The target is the sulfur relay protein TusB from Gammaproteobacteria: MLHIISISSGHEVLFERIARGDVLLFIESAVLCLHKNSQAAQAILANNQQFEFHALQADLLARGLTADKIISGINIVDYQGFVTLTLTHKVIKTWS

The starting binder is a nanobody of 126 residues: QVQLQESGGGLVQAGGSLRLSCAASGRTLDNYSAGWYRQAPGKEREFVATIDYDGDTDYADSVKGRFTISRDNAKNTVYLQMNSLKPEDTAVYYCAAAFPYGDGGRLRSAEYWAYWGQGTQVTVSS

A model of the two together, with the target as the first chain:
């Protein structure tokens, strides 16, 4: 299942409600949660064995988040990668 | 989560050959790009070779014609065949993987890869 994440908080509750192996794509301001020093990044790192994490490159660039500023284990995808994720998953949920 | 494990490193004489393997677990690599990087003592990690999910390959100039990257999706494994080895090929070799649509020239940059193996040592004696 693909989860599109635009929320900036509540990720721990989200991780309790979704299935092992689910794919998460961070978009818009939610990409700030991937900053190495953010509180949300610790919850994401604690769950990186259960889920696959992606971030939209355009939203990272708009906020000055180069790959060296975000936590490890995040797939950086462009708009073509976003389209591919939506085409390869039958069930998509947006969290806004 | 993709987990990567390299194997096939070792000691070899100059002019010899080695084949490195990178076995993936957790997810299949079918839709992922994969690559090999190396780091020699006292040097920065450098790009060696990449293979995208469609099979398109790219190589560093220093290895082109001598090294071949390939993949076997049935075994969930990426390979690096290294021929005509030179002492300057001595390094720790790392396997990397990422979802394919962050590629182009960025696959040559180590910071864009999401998943990394632990590395395997290759030593080429003169």
């Amino acid at each position: 299942m693909l989860h599109i994440i635009s929320i900036s908080s509540g990720h721990e509750v989200l991780f309790e409600r979704i299935a092992r192996g689910d794919v998460l794509l961070f978009i818009e301001s939610a990409v700030l949660c991937l900053h190495k020093n953010s509180q949300a990044a610790q919850a994401i790192l604690a769950n990186n064995q259960q889920f696959e994490f992606h971030a939209l490159q355009a939203d990272l660039l708009a906020r000055g988040l180069t790959a060296d500023k975000i936590i490890s284990g995040i797939n950086i995808v462009d708009y073509q990668g976003f389209v591919t994720l939506t085409l390869t998953h039958k069930v998509i949920k947006t969290w806004s | 989560q993709v987990q990567l494990q390299e194997s096939g490193g070792g000691l070899v004489q100059a002019g010899g050959s080695l084949r490195l393997s990178c076995a993936a677990s957790g997810r299949t690599l079918d839709n992922y790009s994969a690559g090999w990087y190396r780091q020699a003592p006292g040097k920065e990690r450098e790009f060696v070779a990449t293979i995208d999910y469609d099979g398109d390959t790219d190589y560093a100039d220093s290895v082109k014609g001598r090294f071949t990257i390939s993949r076997d999706n049935a075994k969930n494994t990426v390979y690096l065949q290294m021929n005509s080895l030179k002492p300057e090929d001595t390094a720790v070799y790392y396997c990397a993987a990422a979802f394919p649509y962050g590629d182009g020239g960025r696959l040559r940059s180590a910071e864009y890869w999401a998943y990394w193996g632990q590395g395997t040592q290759v030593t080429v004696s003169s």

The site spans strands, helices and loops of TusB. The binder's CDR3 loop lies across the target strand Asn75 to Val77, reaching Asp78 just beyond it and the helix bearing Thr84 and Leu85. From CDR1, the binder's Arg27 and Tyr32 meet target Glu52. Numbering is sequential along each chain and follows no antibody scheme.

All structures and outcomes here are predictions from a structural model, plausible but untested by experiment. Each step alters the best design so far, the incumbent, and is compared with it.

## Step 1: F99W

The binder's Phe99, in CDR3, rests against target His54, Asn75, Thr84 and Leu85, and its backbone hydrogen-bonds to Asn75. With tryptophan here, the design ranks higher and becomes the incumbent.

Trp99 keeps those contacts, adds target Val77 and Gly81, and hydrogen-bonds to the Gly81 backbone. Binder Tyr115 also gains a hydrogen bond to target Glu52. The larger ring probably fills the space between strand and helix better, while supplying a donor that phenylalanine lacks.

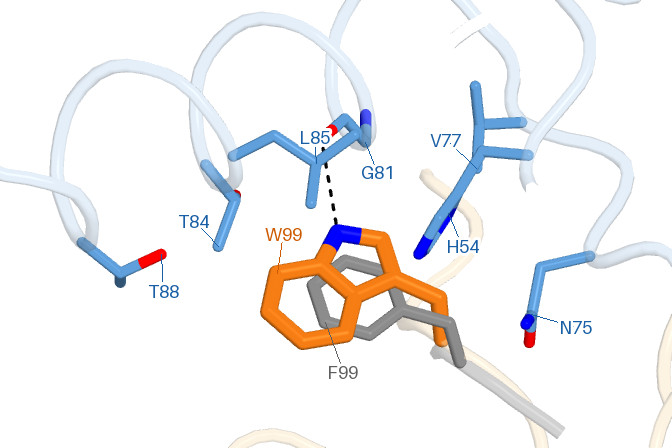
F99W, with the old side chain in gray, the new in orange, and target residues including His54, Asn75, Gly81 and Leu85 in blue. The close-ups each come from a single predicted structure, whose polar contacts are dashed; a bond that most other predictions lack is treated as absent in the text.

## Step 2: D103L and A114G

Two CDR3 residues change together: Asp103, which grazes target Asp78, and Ala114, which lies against target Asn75. Computed binding goes down sharply, and both changes are dropped.

The binder can no longer be placed reliably. Glycine may remove a useful methyl group and loosen the loop, but the leucine could equally be responsible.

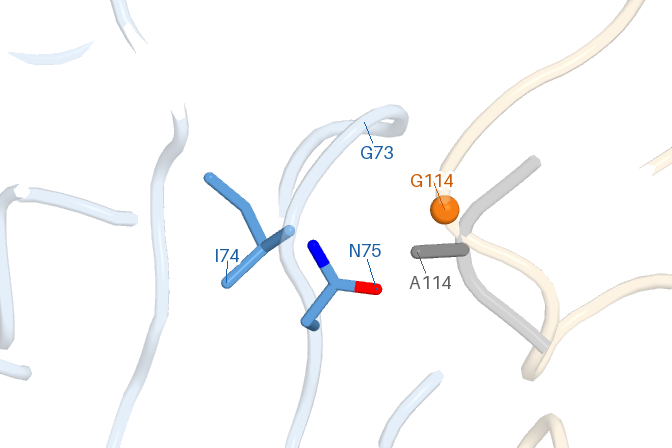
A114G beside target Gly73, Ile74 and Asn75.

## Step 3: Y101E

Glutamate replaces the binder's Tyr101, which hydrogen-bonds to target Gln57 and contacts Gln57, Val77 and Asp78. The result is a far poorer predicted binder, so the incumbent stands.

No dependable arrangement of the complex emerges. One likely cause is repulsion between the new carboxylate and target Asp78.

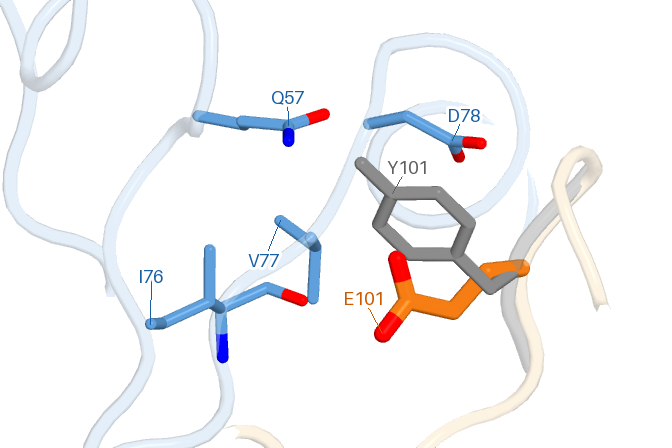
Y101E with target Gln57, Val77 and Asp78.

## Step 4: S33D

Ser33, in the binder's CDR1, has no lasting contact with the target. Changing it to aspartate leaves the ranking about the same, and serine is retained. The aspartate finds no steady partner either, which may explain why its charge matters so little.

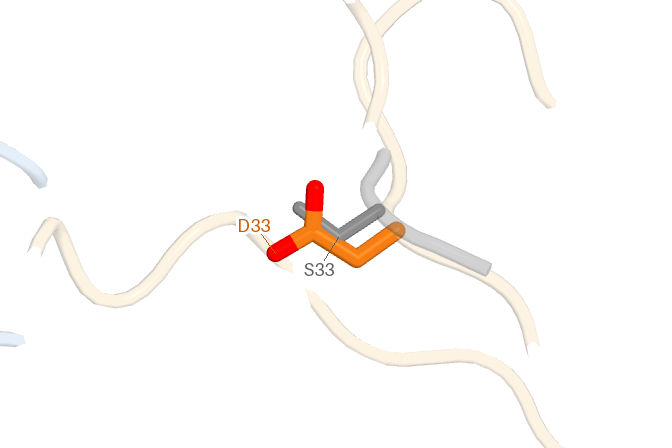
S33D, with no target residue near enough to draw.

## Step 5: Y112N and A114N

Asparagines replace binder Tyr112, which leans on target Ile76, and binder Ala114, which meets target Asn75. This design ranks far lower and is set aside.

Its position on TusB is uncertain. Polar amides may be poor substitutes at these packing contacts. Ala114 has now figured in two large losses, though neither separates it from the accompanying change.

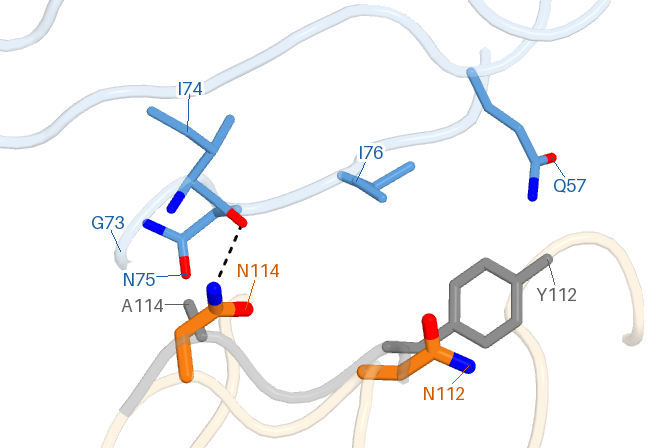
Y112N and A114N near target Gln57, Asn75 and Ile76.

## Step 6: Y101S

The binder's Tyr101, still against target Gln57, Val77 and Asp78, now becomes serine. Computed binding goes up, and Y101S joins F99W in the incumbent.

Ser101 hydrogen-bonds to target Asp78, and binder Arg106 gains a hydrogen bond to the backbone of target Ile76. The aromatic ring is evidently dispensable, which suggests that glutamate suffers here for its charge. A small, neutral hydroxyl seems a better neighbor for an aspartate.

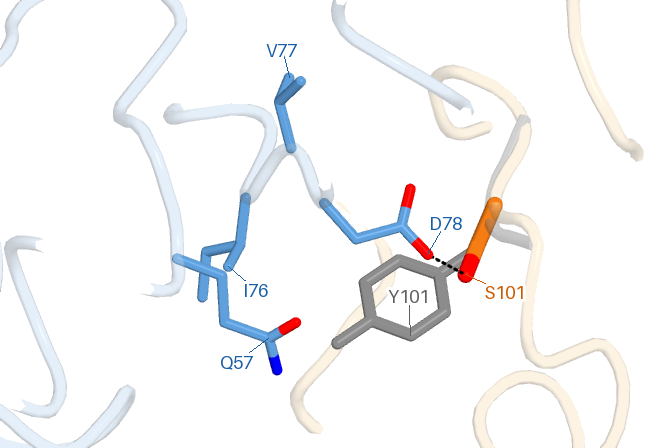
Y101S with target Gln57, Ile76, Val77 and Asp78.

## Step 7: P100L

Leucine takes the place of binder Pro100, which only brushes target Asp78, Gly81 and Thr84. The design ranks much lower, and the incumbent is unchanged.

Leu100 settles against target Gly81 and Thr84, and binder Ala114 picks up target Gly73. However, three hydrogen bonds vanish: from binder Trp99 to target Gly81, and from binder Ser101 and Gly102 to target Asp78. In this sequence, replacing the rigid proline probably shifts its neighbors out of position.

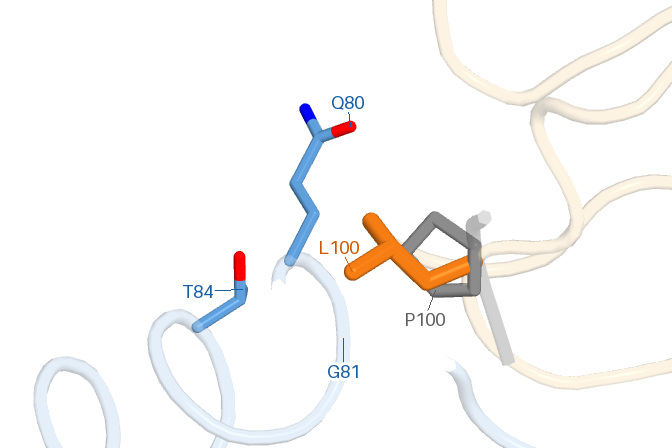
P100L facing target Gln80, Gly81 and Thr84.

## Step 8: D30S and A98N

This step changes Asp30 in CDR1, which has no steady target partner, and Ala98 in CDR3, which lightly touches target Asn75. Together they make a far poorer predicted binder, and neither is kept.

The modelled complex is too uncertain to supply contacts. Position 98 is the likelier culprit because it adjoins binder Trp99, but the pair alone cannot establish that.

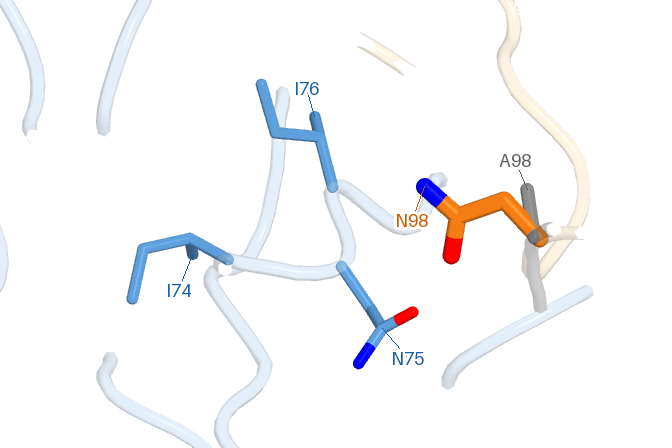
A98N near target Ile74, Asn75 and Ile76.

## Step 9: A98N

Binder Ala98, at the fringe of target Asn75, now becomes asparagine on its own. Again computed binding goes down steeply, and alanine stays.

This single change is enough to leave the binder without a reliable placement. Since alanine contributes so little contact, its value may lie in being small enough for CDR3 to hold its shape.

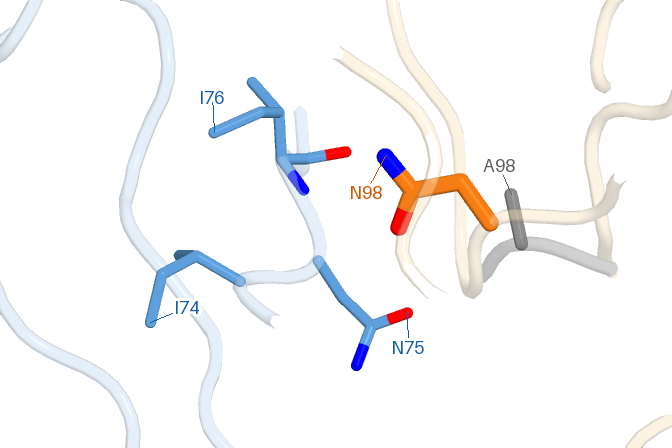
A98N alongside target Ile74, Asn75 and Ile76.

## Step 10: G102R

The binder's Gly102 hydrogen-bonds through its backbone to target Asp78. Given an arginine here, the design ranks lower and is not adopted.

Arg102 preserves the backbone bond and reaches target Gln80, but forms no salt bridge with Asp78. Elsewhere, binder Tyr115 loses its hydrogen bond to target Glu52. The loop may prefer a backbone shape that comes most easily to glycine.

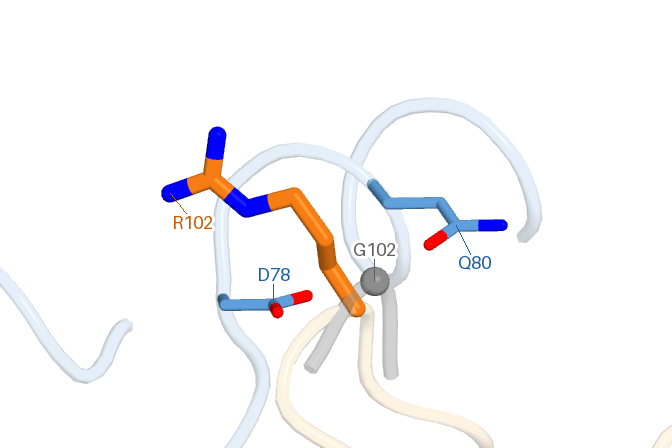
G102R beside target Asp78 and Gln80.

## Step 11: A98N and G105S

The change at binder Ala98, which skims target Asn75, is paired with one at binder Gly105, which has no persistent target contact. The pair ranks far below the incumbent and is discarded.

Asn98 makes only glancing contact with target Asn75 and Ile76, and Ser105 makes none that lasts. These contacts do not explain the loss, although step 9 shows that A98N could account for it.

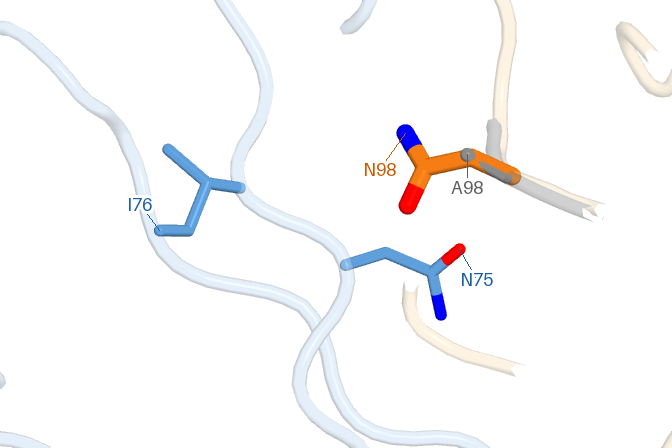
A98N with target Asn75 and Ile76.

## Step 12: Y115H

Histidine replaces binder Tyr115, which both touches and hydrogen-bonds to target Glu52 and Asn75. Computed binding holds roughly level, and the incumbent keeps its tyrosine.

His115 retains only the hydrogen bond to Glu52, while binder Arg27 loses its salt bridge to that residue. The contacts leave it unclear why this costs so little, but a polar ring that reaches Glu52 may suffice.

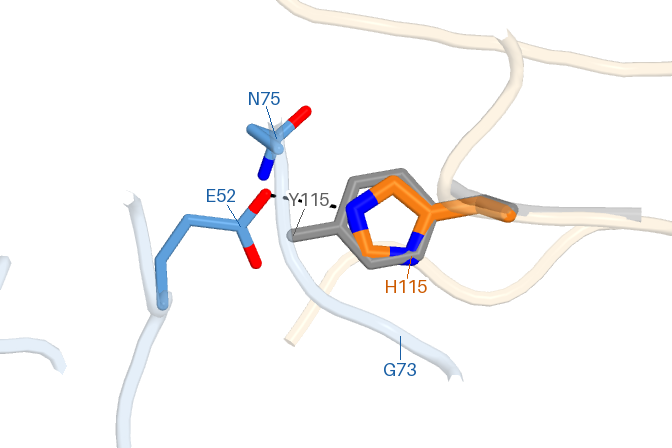
Y115H among target Glu52, Gly73 and Asn75.

## Step 13: R27M and Y112W

Binder Arg27 forms a salt bridge with target Glu52 and a hydrogen bond to the backbone of target Gly21, while binder Tyr112 rests on target Ile76. Substituting methionine and tryptophan, respectively, gives a poorer predicted binder, so the incumbent remains.

Trp112 contacts target Gln57 and Ile76, but Met27 scarcely reaches Glu52. That target residue also loses its packing with binder Tyr32 and its hydrogen bond with binder Tyr115. Erosion of this polar cluster is a plausible cause, though neither change is tested alone.

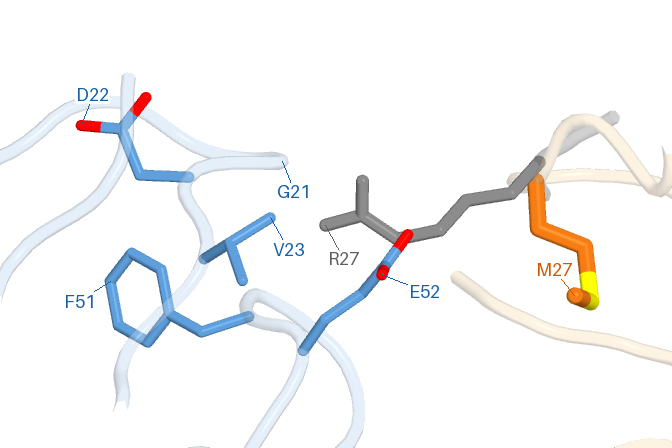
R27M near target Gly21, Asp22 and Glu52.

## Step 14: S109T

Ser109, a CDR3 residue without a regular target contact, becomes threonine. The design ranks about level with the incumbent and does not replace it.

Thr109 likewise has no steady partner, although binder Arg106 now lies against target Ile76. The extra methyl group appears to be easily accommodated.

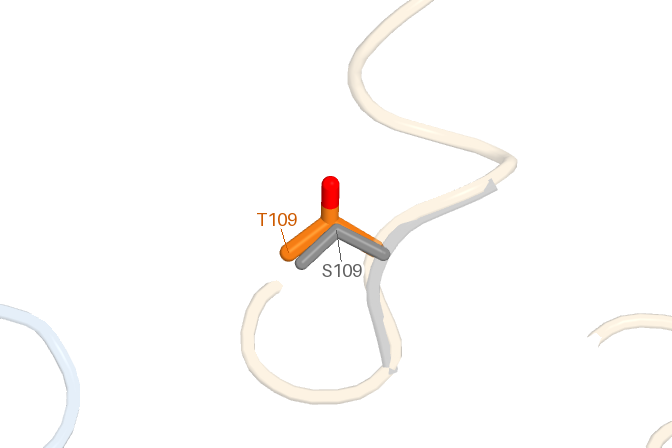
S109T, with no target residue within drawing distance.

## Step 15: G102F

Phenylalanine replaces binder Gly102, whose backbone bonds to target Asp78. Computed binding goes down, and glycine is retained.

Phe102 keeps that bond and presses on target Asp78 and Gln80, and binder Ala114 gains target Gly73. Binder Ser101, however, loses its hydrogen bond to Asp78. Two chemically different large residues have now lowered the ranking here, suggesting a problem of bulk or backbone freedom.

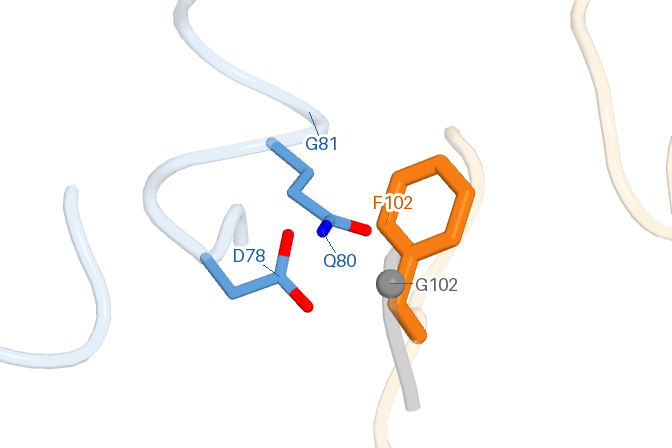
G102F with target Asp78, Gln80 and Gly81.

## Step 16: W99Y

Binder Trp99 sits among target His54, Asn75, Gly81, Thr84 and Leu85, with hydrogen bonds to Asn75 and the Gly81 backbone. Tyrosine in its place makes a much poorer predicted binder, and the change is rejected.

No trustworthy placement remains. Since phenylalanine supports a complex in the starting design, the smaller ring is unlikely to be the whole reason. Tyrosine's hydroxyl may be forced into a spot where it lacks room or a partner.

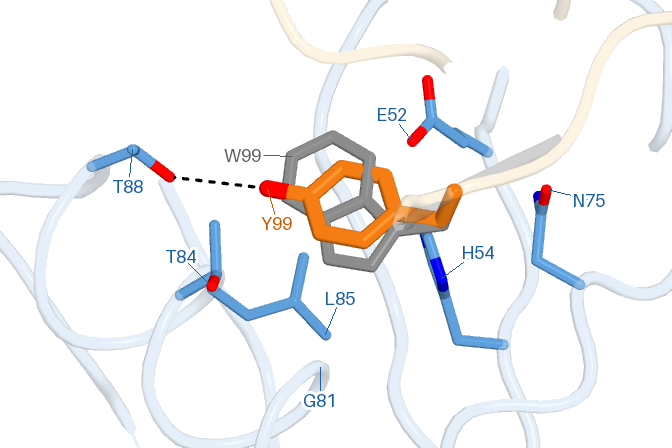
W99Y amid target His54, Asn75, Gly81, Thr84 and Leu85.

## Step 17: P100L and Y112E

Leucine replaces binder Pro100, in faint contact with target Asp78, Gly81 and Thr84, and glutamate replaces binder Tyr112, which lies on target Ile76. The design ranks higher, and both changes enter the incumbent.

Leu100 meets target Gln80 and Thr84, and Glu112 meets target Ala67. Binder Tyr53, in CDR2, gains a hydrogen bond to target Gln80, and binder Glu111 gains contact with target Asp68. The hydrogen bonds from binder Ser101 to target Asp78 and from binder Arg106 to target Ile76 are lost.

P100L alone causes a large loss in step 7, so its effect depends on position 112. Removing the tyrosine may let CDR3 settle so that leucine fits while binder Trp99 and Gly102 keep their hydrogen bonds. What Y112E would do alone is unknown.

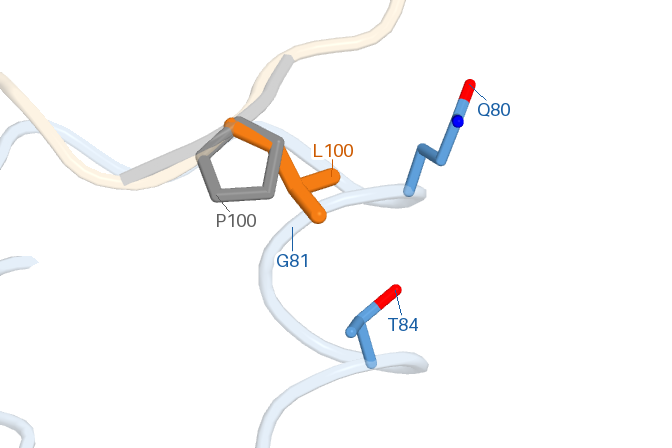
P100L beside target Gln80, Gly81 and Thr84.

## The resulting design

The best design overall carries F99W, P100L, Y101S and Y112E: QVQLQESGGGLVQAGGSLRLSCAASGRTLDNYSAGWYRQAPGKEREFVATIDYDGDTDYADSVKGRFTISRDNAKNTVYLQMNSLKPEDTAVYYCAAAWLSGDGGRLRSAEEWAYWGQGTQVTVSS

It ranks far higher than the starting nanobody, and its interface is predicted with confidence.

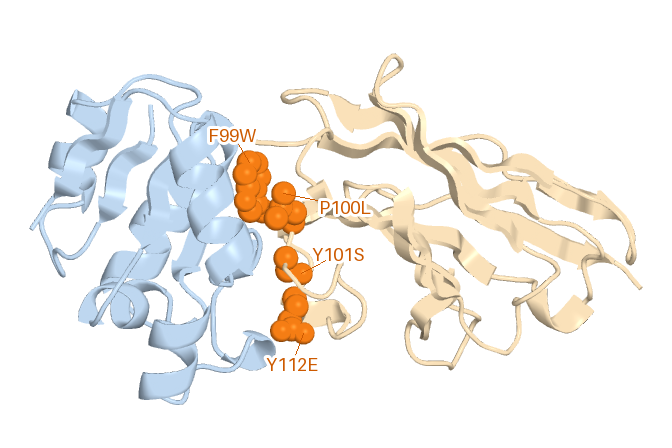
The whole final complex, with the target in pale blue, the binder in pale orange and the side chains that differ from the start as orange spheres.

Against this face of TusB, the predictions favor tryptophan at binder position 99, where it spans target His54, Asn75, Val77, Thr84 and Leu85 and hydrogen-bonds to the Gly81 backbone. They also favor small binder residues nearby: alanine at 98, serine at 101 and glycine at 102, whose backbone engages target Asp78. Leucine at 100 is favored only together with glutamate at 112.

Around target Glu52, the preferred design keeps the hydrogen-bond donors Arg27, Tyr32 and Tyr115, with histidine tolerated at 115. Binder Ala114, against target Asn75, seems worth preserving, though the evidence comes from paired changes. Binder positions 33 and 109 are indifferent to the changes tried.

The predictions argue against giving the binder asparagine at 98, tyrosine at 99, glutamate at 101 or a bulky residue at 102. More generally, they discourage added packing that comes at the expense of the hydrogen bonds to target Glu52 and Gly81.